Client: My target is the ribosome maturation factor RimM from Thermocrinis: MMKEHEVDQFVIIGRVKDSFGLKGELKVDAYLPASRWKKIQKVFFKRKNGPYVPFEVEKVRSHNRGSVVLKLKGIDIKEEAEKLVGAYIYLPRGMVPPKGKDEFYFFELEGLQVVTTSGHRLGKVTGVIEGRSYFLLEIDRGRGYIPFVKELVGDVNLEEGIVYVDDRLKELF

My starting nanobody is: QVQLVESGGGLVQAGGSLRLSCAASGFDFDGSNPAWYRQAPGKEREWVAAIIAFIGTTKYADSVKGRFTISRDNAKNTVYLQMNSLKPEDTAVYYCYVLSFNTYWGQGTQVTVSA

This is the structural model for those sequences.
Amino acid sequence: MMKEHEVDQFVIIGRVKDSFGLKGELKVDAYLPASRWKKIQKVFFKRKNGPYVPFEVEKVRSHNRGSVVLKLKGIDIKEEAEKLVGAYIYLPRGMVPPKGKDEFYFFELEGLQVVTTSGHRLGKVTGVIEGRSYFLLEIDRGRGYIPFVKELVGDVNLEEGIVYVDDRLKELF
Amino acid sequence: QVQLVESGGGLVQAGGSLRLSCAASGFDFDGSNPAWYRQAPGKEREWVAAIIAFIGTTKYADSVKGRFTISRDNAKNTVYLQMNSLKPEDTAVYYCYVLSFNTYWGQGTQVTVSA
């Protein structure tokens, strides 16, 4: 059991893309495989400048490649689910099962080379900035900013030091 | 150290009111989801009310809707249960419950409702 004062680091495990159905389910862009998601019993949500807020997981099922449908205890109707759309989902490092590929801390994104899917280099991540609706990757000390969403940010390869992004971004840098 | 300290229980006649309090310390109360559970003699512990902090919603068991109100005061790190129109069936030990990184339970406070 992890103690409250020992939790210094959170790992991003997904982002709520949309509500799903009428009974409070969430469509989640998953940053862990669905098999790992199905073992998770508690997750954390955070608003800008707010605390990490736990939810107990009732059910997780696979949806599409890279997506899961998530049911949280206490989120029971569509209107409640809609209030979670756009939020990032976290686990404390100590609650993540021992072997997690594709997991990373936000601070591990700093220093990564930003490369488009066609191979164009856009610069380096110099920070992760909490925006109103999503986190932003700060490029080259403020030369540009990339929303951290699956539509724009793809694979993160910490071993190679690269984060891959959508080709449309080469025209903005 | 985490502490949950309940108060406000006691003996009350049917139709009366009580207000339970649960003072919390040793963790980030603002980011937690407080709830109340109760356990009558010979029965399993049952959920009564909860605050879903992230979306600002309160939830109630059907047996207490319209009679009980859960609330919180973050400045005092305290969660409350206002119990109105009490019935003998509400007689139980009431437990403060807080979901945070870990789950925390209070020691319970007895509520006894006489006919």

How does it sit?

Consultant: Every structure and binding outcome here is computed, with nothing measured. Numbering is sequential along each chain, with no antibody scheme, and I mark the target's residues as such.

In CDR2, Phe54 and Ile55 lie against a patch around target Leu84, Ile52 touches target Phe55, and Lys59 forms salt bridges with target Asp76 and Glu80. In CDR3, Leu99 rests on the target strand around Phe55, Phe101 meets target Val7, Phe10 and Phe44, and Ser100 and Tyr104 hydrogen-bond to target Glu4. In CDR1, Asn33 bonds to the backbone of target Pro54.

Client: Is Ser100Ala predicted to strengthen or weaken binding?

Consultant: Predicted to strengthen it, so it becomes the baseline. Alanine gives up serine's hydrogen bonds to target Glu4 and Lys42, and only grazes target Lys42 and Pro54. Neighbouring Phe101 now reaches target Pro92 and Met95, so the loop may settle better without the hydroxyl.

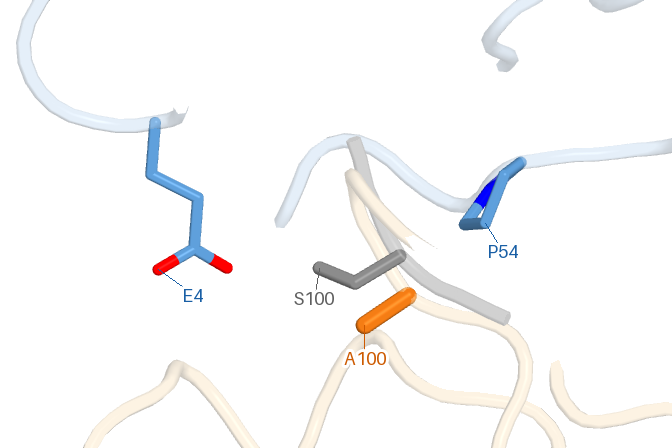
Ser100Ala near target Glu4 and Pro54, with the old side chain gray, the new one orange and target residues blue. In every panel, a dashed line is a polar contact in that particular model; a bond that most other predictions lack is treated as absent in the text.

Client: Is Tyr104Asp the better binder?

Consultant: No, predicted far worse. The CDR3 tyrosine bonds to target Glu4, whereas the variant has no reliable placement. Aspartate is probably too short to replace it, and brings a like charge.

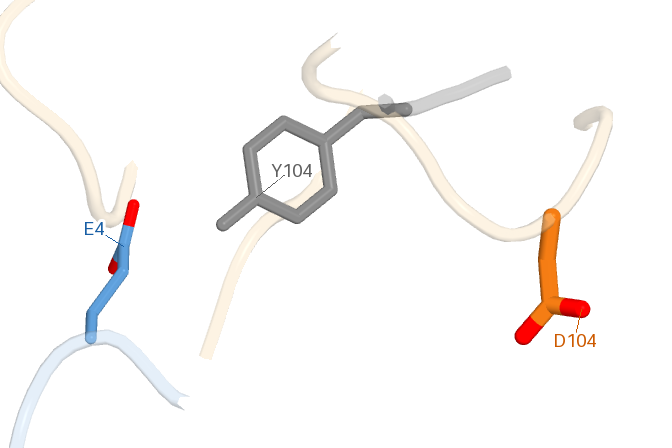
Tyr104Asp, laid onto the baseline pose, near target Glu4.

Client: I'm planning Asn33Leu. What happens to binding?

Consultant: Predicted binding falls sharply, and the pose becomes uncertain. Leucine cannot make asparagine's bond to the backbone of target Pro54, and its nonpolar bulk may fit poorly there.

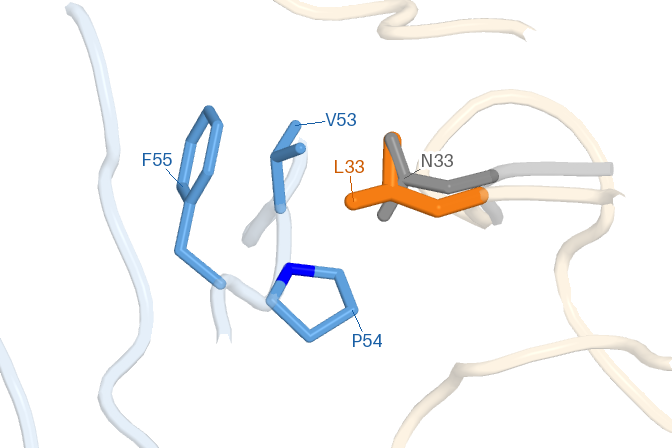
Asn33Leu beside target Val53, Pro54 and Phe55.

Client: Would you keep Ile55Leu+Ala100Ser or drop it?

Consultant: Drop it; predicted binding suffers. Leucine retains target Ile75, Glu80 and Lys83 but loses target Leu84, while serine regains the backbone bond to target Lys42. Since this also undoes the first step, leucine's own effect is unclear.

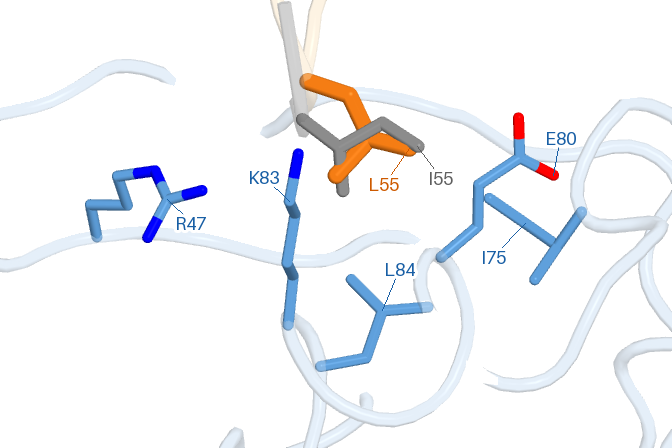
Ile55Leu among target Arg47, Ile75, Glu80, Lys83 and Leu84.

Client: Does Phe101Asn strengthen or weaken binding?

Consultant: It is predicted to weaken it. The backbone bond to target Lys42 survives, but the ring's packing against the target's N-terminal residues, Val7, Phe44, Pro92 and Met95 disappears. A small amide likely leaves this largely hydrophobic pocket unfilled.

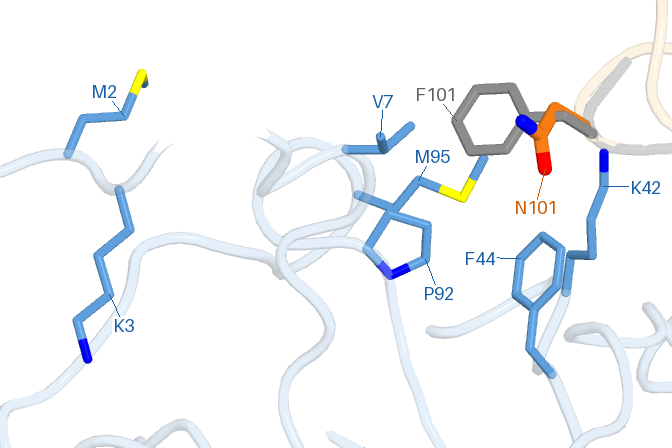
Phe101Asn with target Val7, Lys42, Phe44, Pro92 and Met95.

Client: Does Phe54Asp make a better binder?

Consultant: No, predicted much worse, with no dependable docking. Phenylalanine nestles among target Phe45, Lys46, Arg47, Val53, Phe55, Leu84 and Ala87. Despite the positive charges nearby, this site seems to need a nonpolar ring.

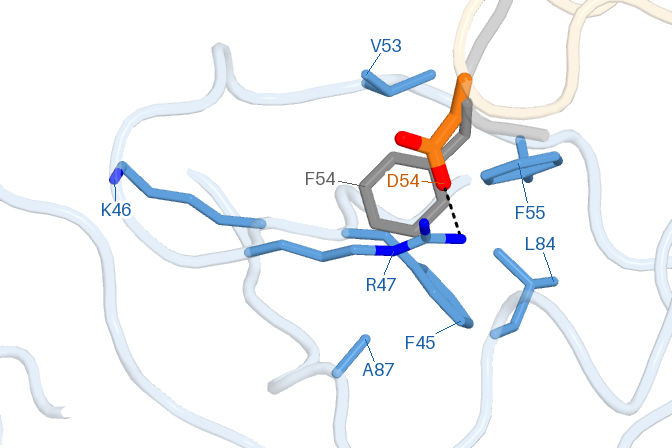
Phe54Asp among target Phe45, Lys46, Arg47, Val53, Phe55 and Leu84.

Client: What happens if I introduce Tyr104Asn?

Consultant: Expected binding drops steeply. Asparagine makes no lasting target contact, and Phe101's contact with target Glu4 and Asn33's bond to target Pro54 go too. Because this replacement is neutral, charge alone cannot explain the losses at 104; tyrosine's reach and ring probably matter.

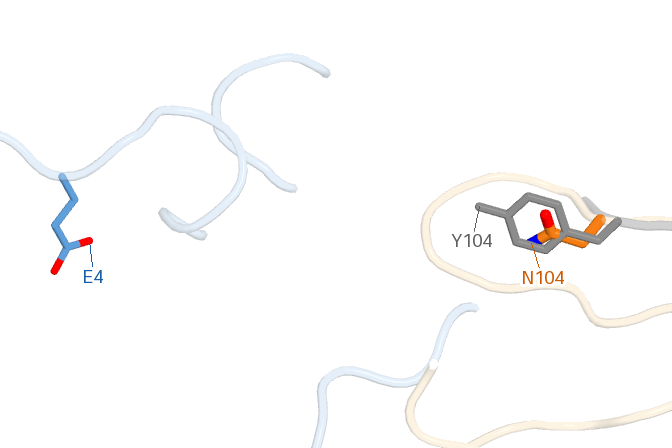
Tyr104Asn near target Glu4.

Client: Keep or drop Asn33Trp?

Consultant: Drop it; predicted binding suffers badly. Tryptophan trades the bond to target Pro54 for contact with target Phe55 and Gly74, and Ile55 loses target Ile75. Together with leucine, this suggests little room for bulk.

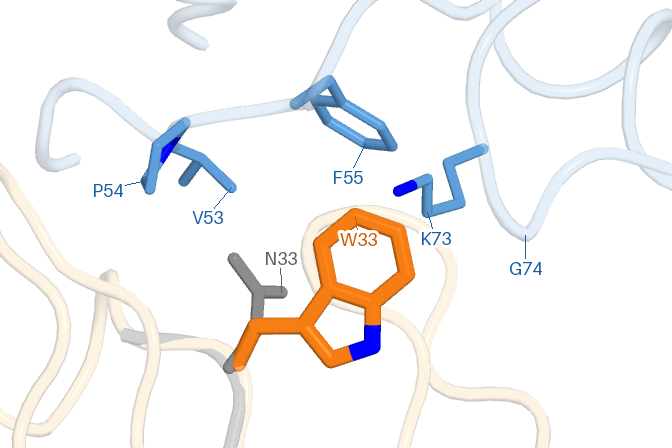
Asn33Trp near target Pro54, Phe55, Lys73 and Gly74.

Client: Would Gly31Met+Leu99Ile strengthen or weaken binding?

Consultant: The prediction is much weaker binding, without a trustworthy pose. In the baseline, Gly31 in CDR1 skims target Pro51 through Pro54, and Leu99 rests on target Pro54 and Glu56. Added bulk or altered branching could disturb that fit, but I cannot separate them.

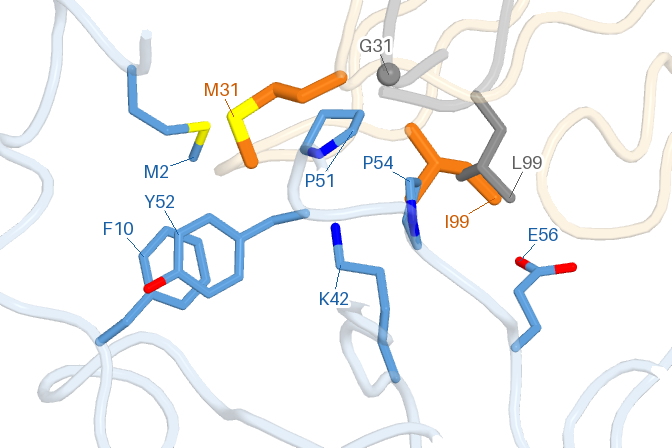
Gly31Met+Leu99Ile with target Lys42, Pro51, Tyr52, Pro54 and Glu56.

Client: Is Ile52Thr+Thr58Lys an improvement?

Consultant: No, predicted far worse, and its position on the target is unresolved. Ile52 lies against target Phe55, while Thr58, also in CDR2, has no persistent contact. Smaller, polar threonine may cover that ring poorly, though the lysine could also contribute.

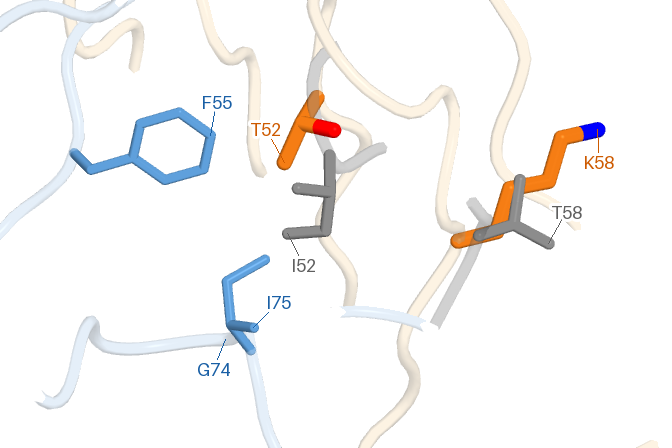
Ile52Thr+Thr58Lys near target Phe55, Gly74 and Ile75.

Client: I'm considering Phe101Trp+Asn102Ser. How does binding respond?

Consultant: Modelled binding decreases greatly. Tryptophan keeps the backbone bond to target Lys42, but of phenylalanine's packing partners retains only target Pro92. Serine loses asparagine's contact with target Met1. The larger ring may not fit, although neither substitution is isolated.

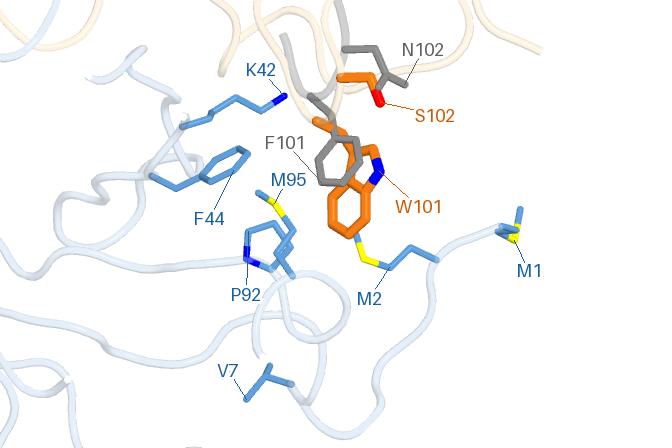
Phe101Trp+Asn102Ser with target Met1, Val7, Lys42, Phe44, Pro92 and Met95.

Client: Would you keep Ile55Arg?

Consultant: Drop it; predicted binding suffers heavily, and no convincing pose emerges. Isoleucine fits between target Ile75 and the helix bearing Glu80, Lys83 and Leu84. A long, charged side chain probably cannot reproduce that compact packing.

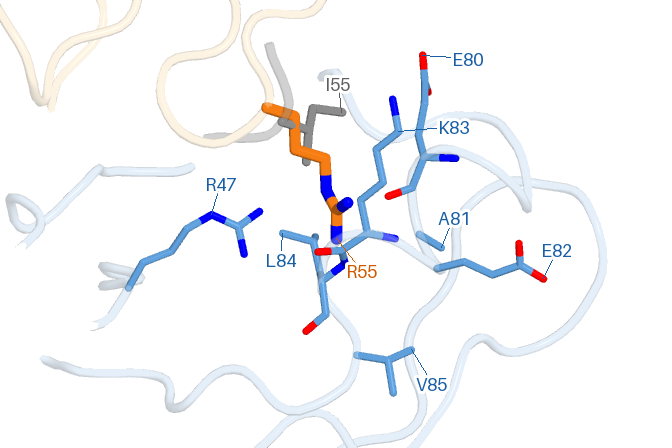
Ile55Arg, laid onto the baseline pose, near target Arg47, Glu80, Lys83 and Leu84.

Client: Does Asp30Arg+Asn33Ser strengthen or weaken binding?

Consultant: It is predicted to strengthen it, and both join Ala100 in the baseline. Arginine, like the aspartate before it, only brushes target Pro51. Serine sits lightly against target Pro54 without asparagine's hydrogen bond, so that bond appears dispensable here. A small residue at 33 fits the earlier pattern, but the contacts neither explain the gain nor show which substitution supplies it.

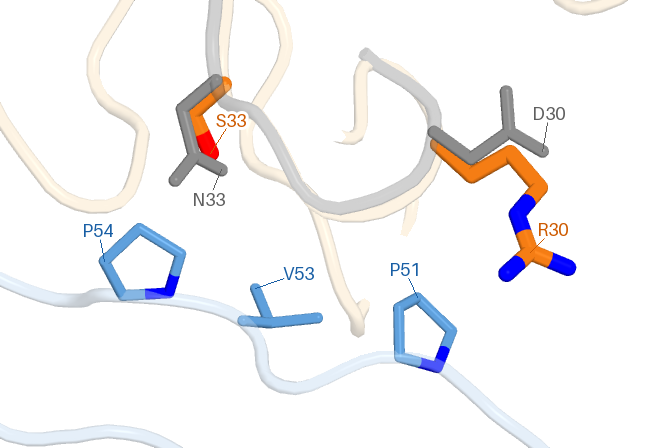
Asp30Arg+Asn33Ser near target Pro51, Val53 and Pro54.

Client: Is Gly31Arg better still?

Consultant: No, predicted far worse. Arginine presses on target Pro51, where glycine only skims the surface. Tyr97 in CDR3 gains a bond to target Glu56, but Phe54 loses its backbone bond to target Arg47. As may be true of methionine, a long side chain here seems to shift the fit.

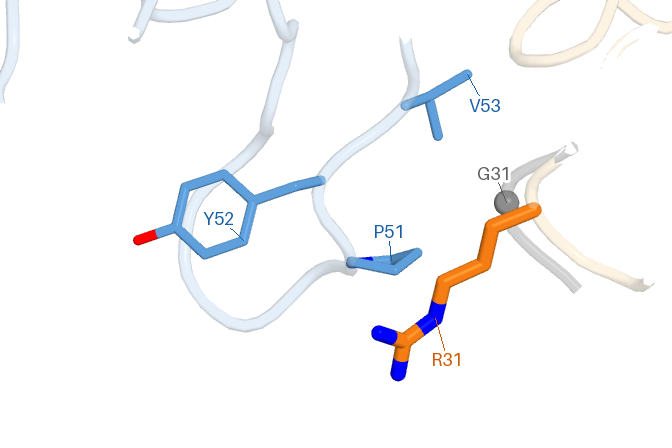
Gly31Arg beside target Pro51, Tyr52 and Val53.

Client: What happens to binding with Asn102Phe?

Consultant: It is expected to decrease. The ring exchanges asparagine's contact with target Met1 for target Met2, Lys3 and Glu4, while Phe101 loses target Lys3. The neighbouring rings may compete for the same surface.

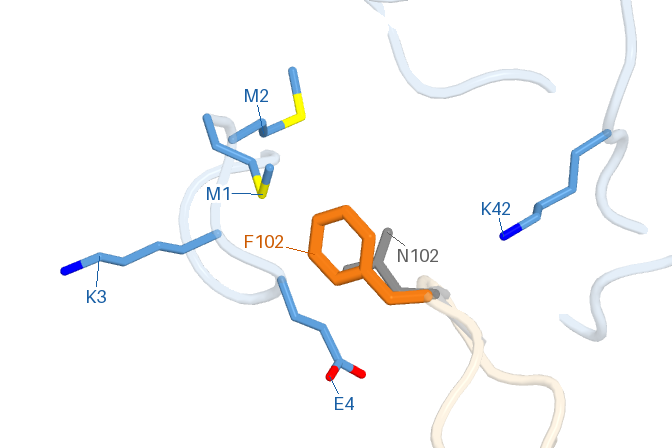
Asn102Phe with target Met1, Met2, Lys3, Glu4 and Lys42.

Client: Do I keep or drop Asp28Tyr+Phe54Trp?

Consultant: Drop it; computed binding suffers. Tyr28 in CDR1 hardly meets target Glu4, much like aspartate. Tryptophan keeps phenylalanine's packing and adds target Ala87, but swaps the bond to target Arg47 for one to the backbone of target Lys83. Tyr97 bonds to target Glu56, while Ile55 loses target Leu84. Crowding in CDR2 is plausible, though either substitution could be responsible.

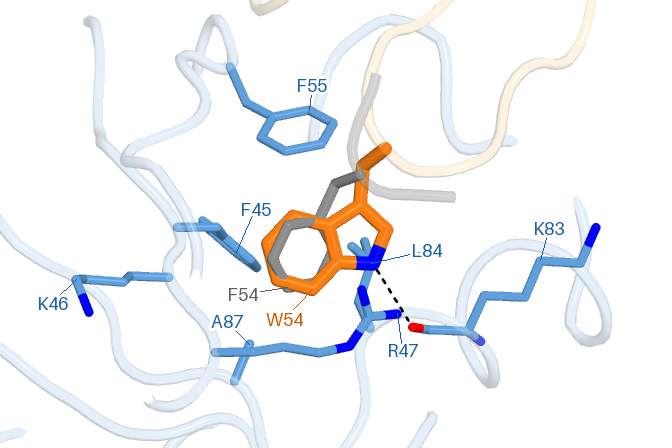
Phe54Trp among target Phe45, Arg47, Phe55, Lys83, Leu84 and Ala87.

Client: Is Gly56Asp predicted to strengthen or weaken binding?

Consultant: Predicted to strengthen it, so it enters the baseline. Neither glycine nor aspartate holds a target contact at this CDR2 position, leaving the gain unexplained. An effect on loop shape or overall charge is possible.

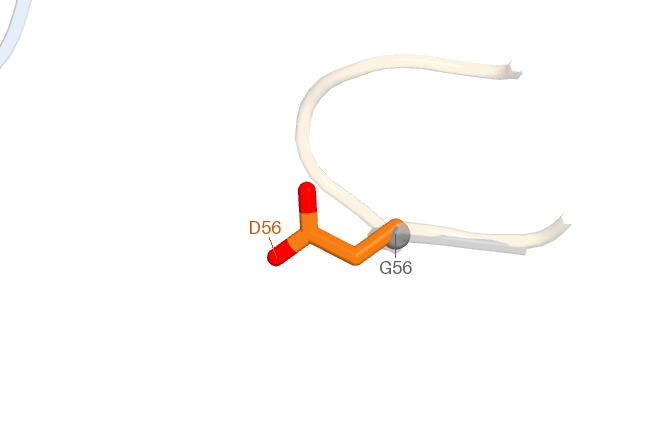
Gly56Asp, with no target residue close enough to be drawn.

Client: Which design comes out best overall?

Consultant: The one carrying Asp30Arg+Asn33Ser+Gly56Asp+Ser100Ala, predicted to bind far better than the start, with a confidently modelled interface: QVQLVESGGGLVQAGGSLRLSCAASGFDFRGSSPAWYRQAPGKEREWVAAIIAFIDTTKYADSVKGRFTISRDNAKNTVYLQMNSLKPEDTAVYYCYVLAFNTYWGQGTQVTVSA

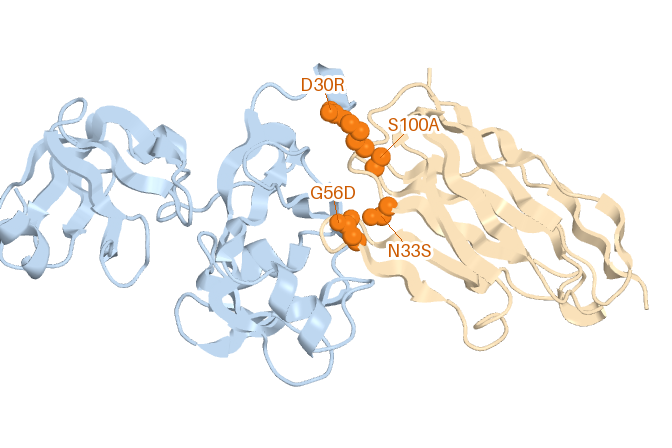
The final complex, with the target pale blue, the binder pale orange and the side chains that differ from the start as orange spheres.

Client: What does this target want from a binder?

Consultant: The predictions favor two phenylalanine anchors: Phe54 in the patch around target Phe45, Val53 and Leu84, and Phe101 against target Val7, Phe44, Pro92 and Met95, each with a backbone hydrogen bond. Aliphatic Ile52, Ile55 and Leu99 support them. Lys59 pairs with target Asp76 and Glu80, and Tyr97 bonds to target Glu56, though neither is varied here. Tyrosine is favored at 104, even though its bond to target Glu4 is not evident in the final model.

Around that core, the predictions favor small residues: glycine at 31, alanine at 100 and serine at 33, the last supported only alongside Arg30. Aspartate is favored at 56 without direct contact. They argue against charge at 54 or 55, short polar residues at 101 or 104, and bulk at 31, 33 or 102, where new contacts can come at the cost of existing ones.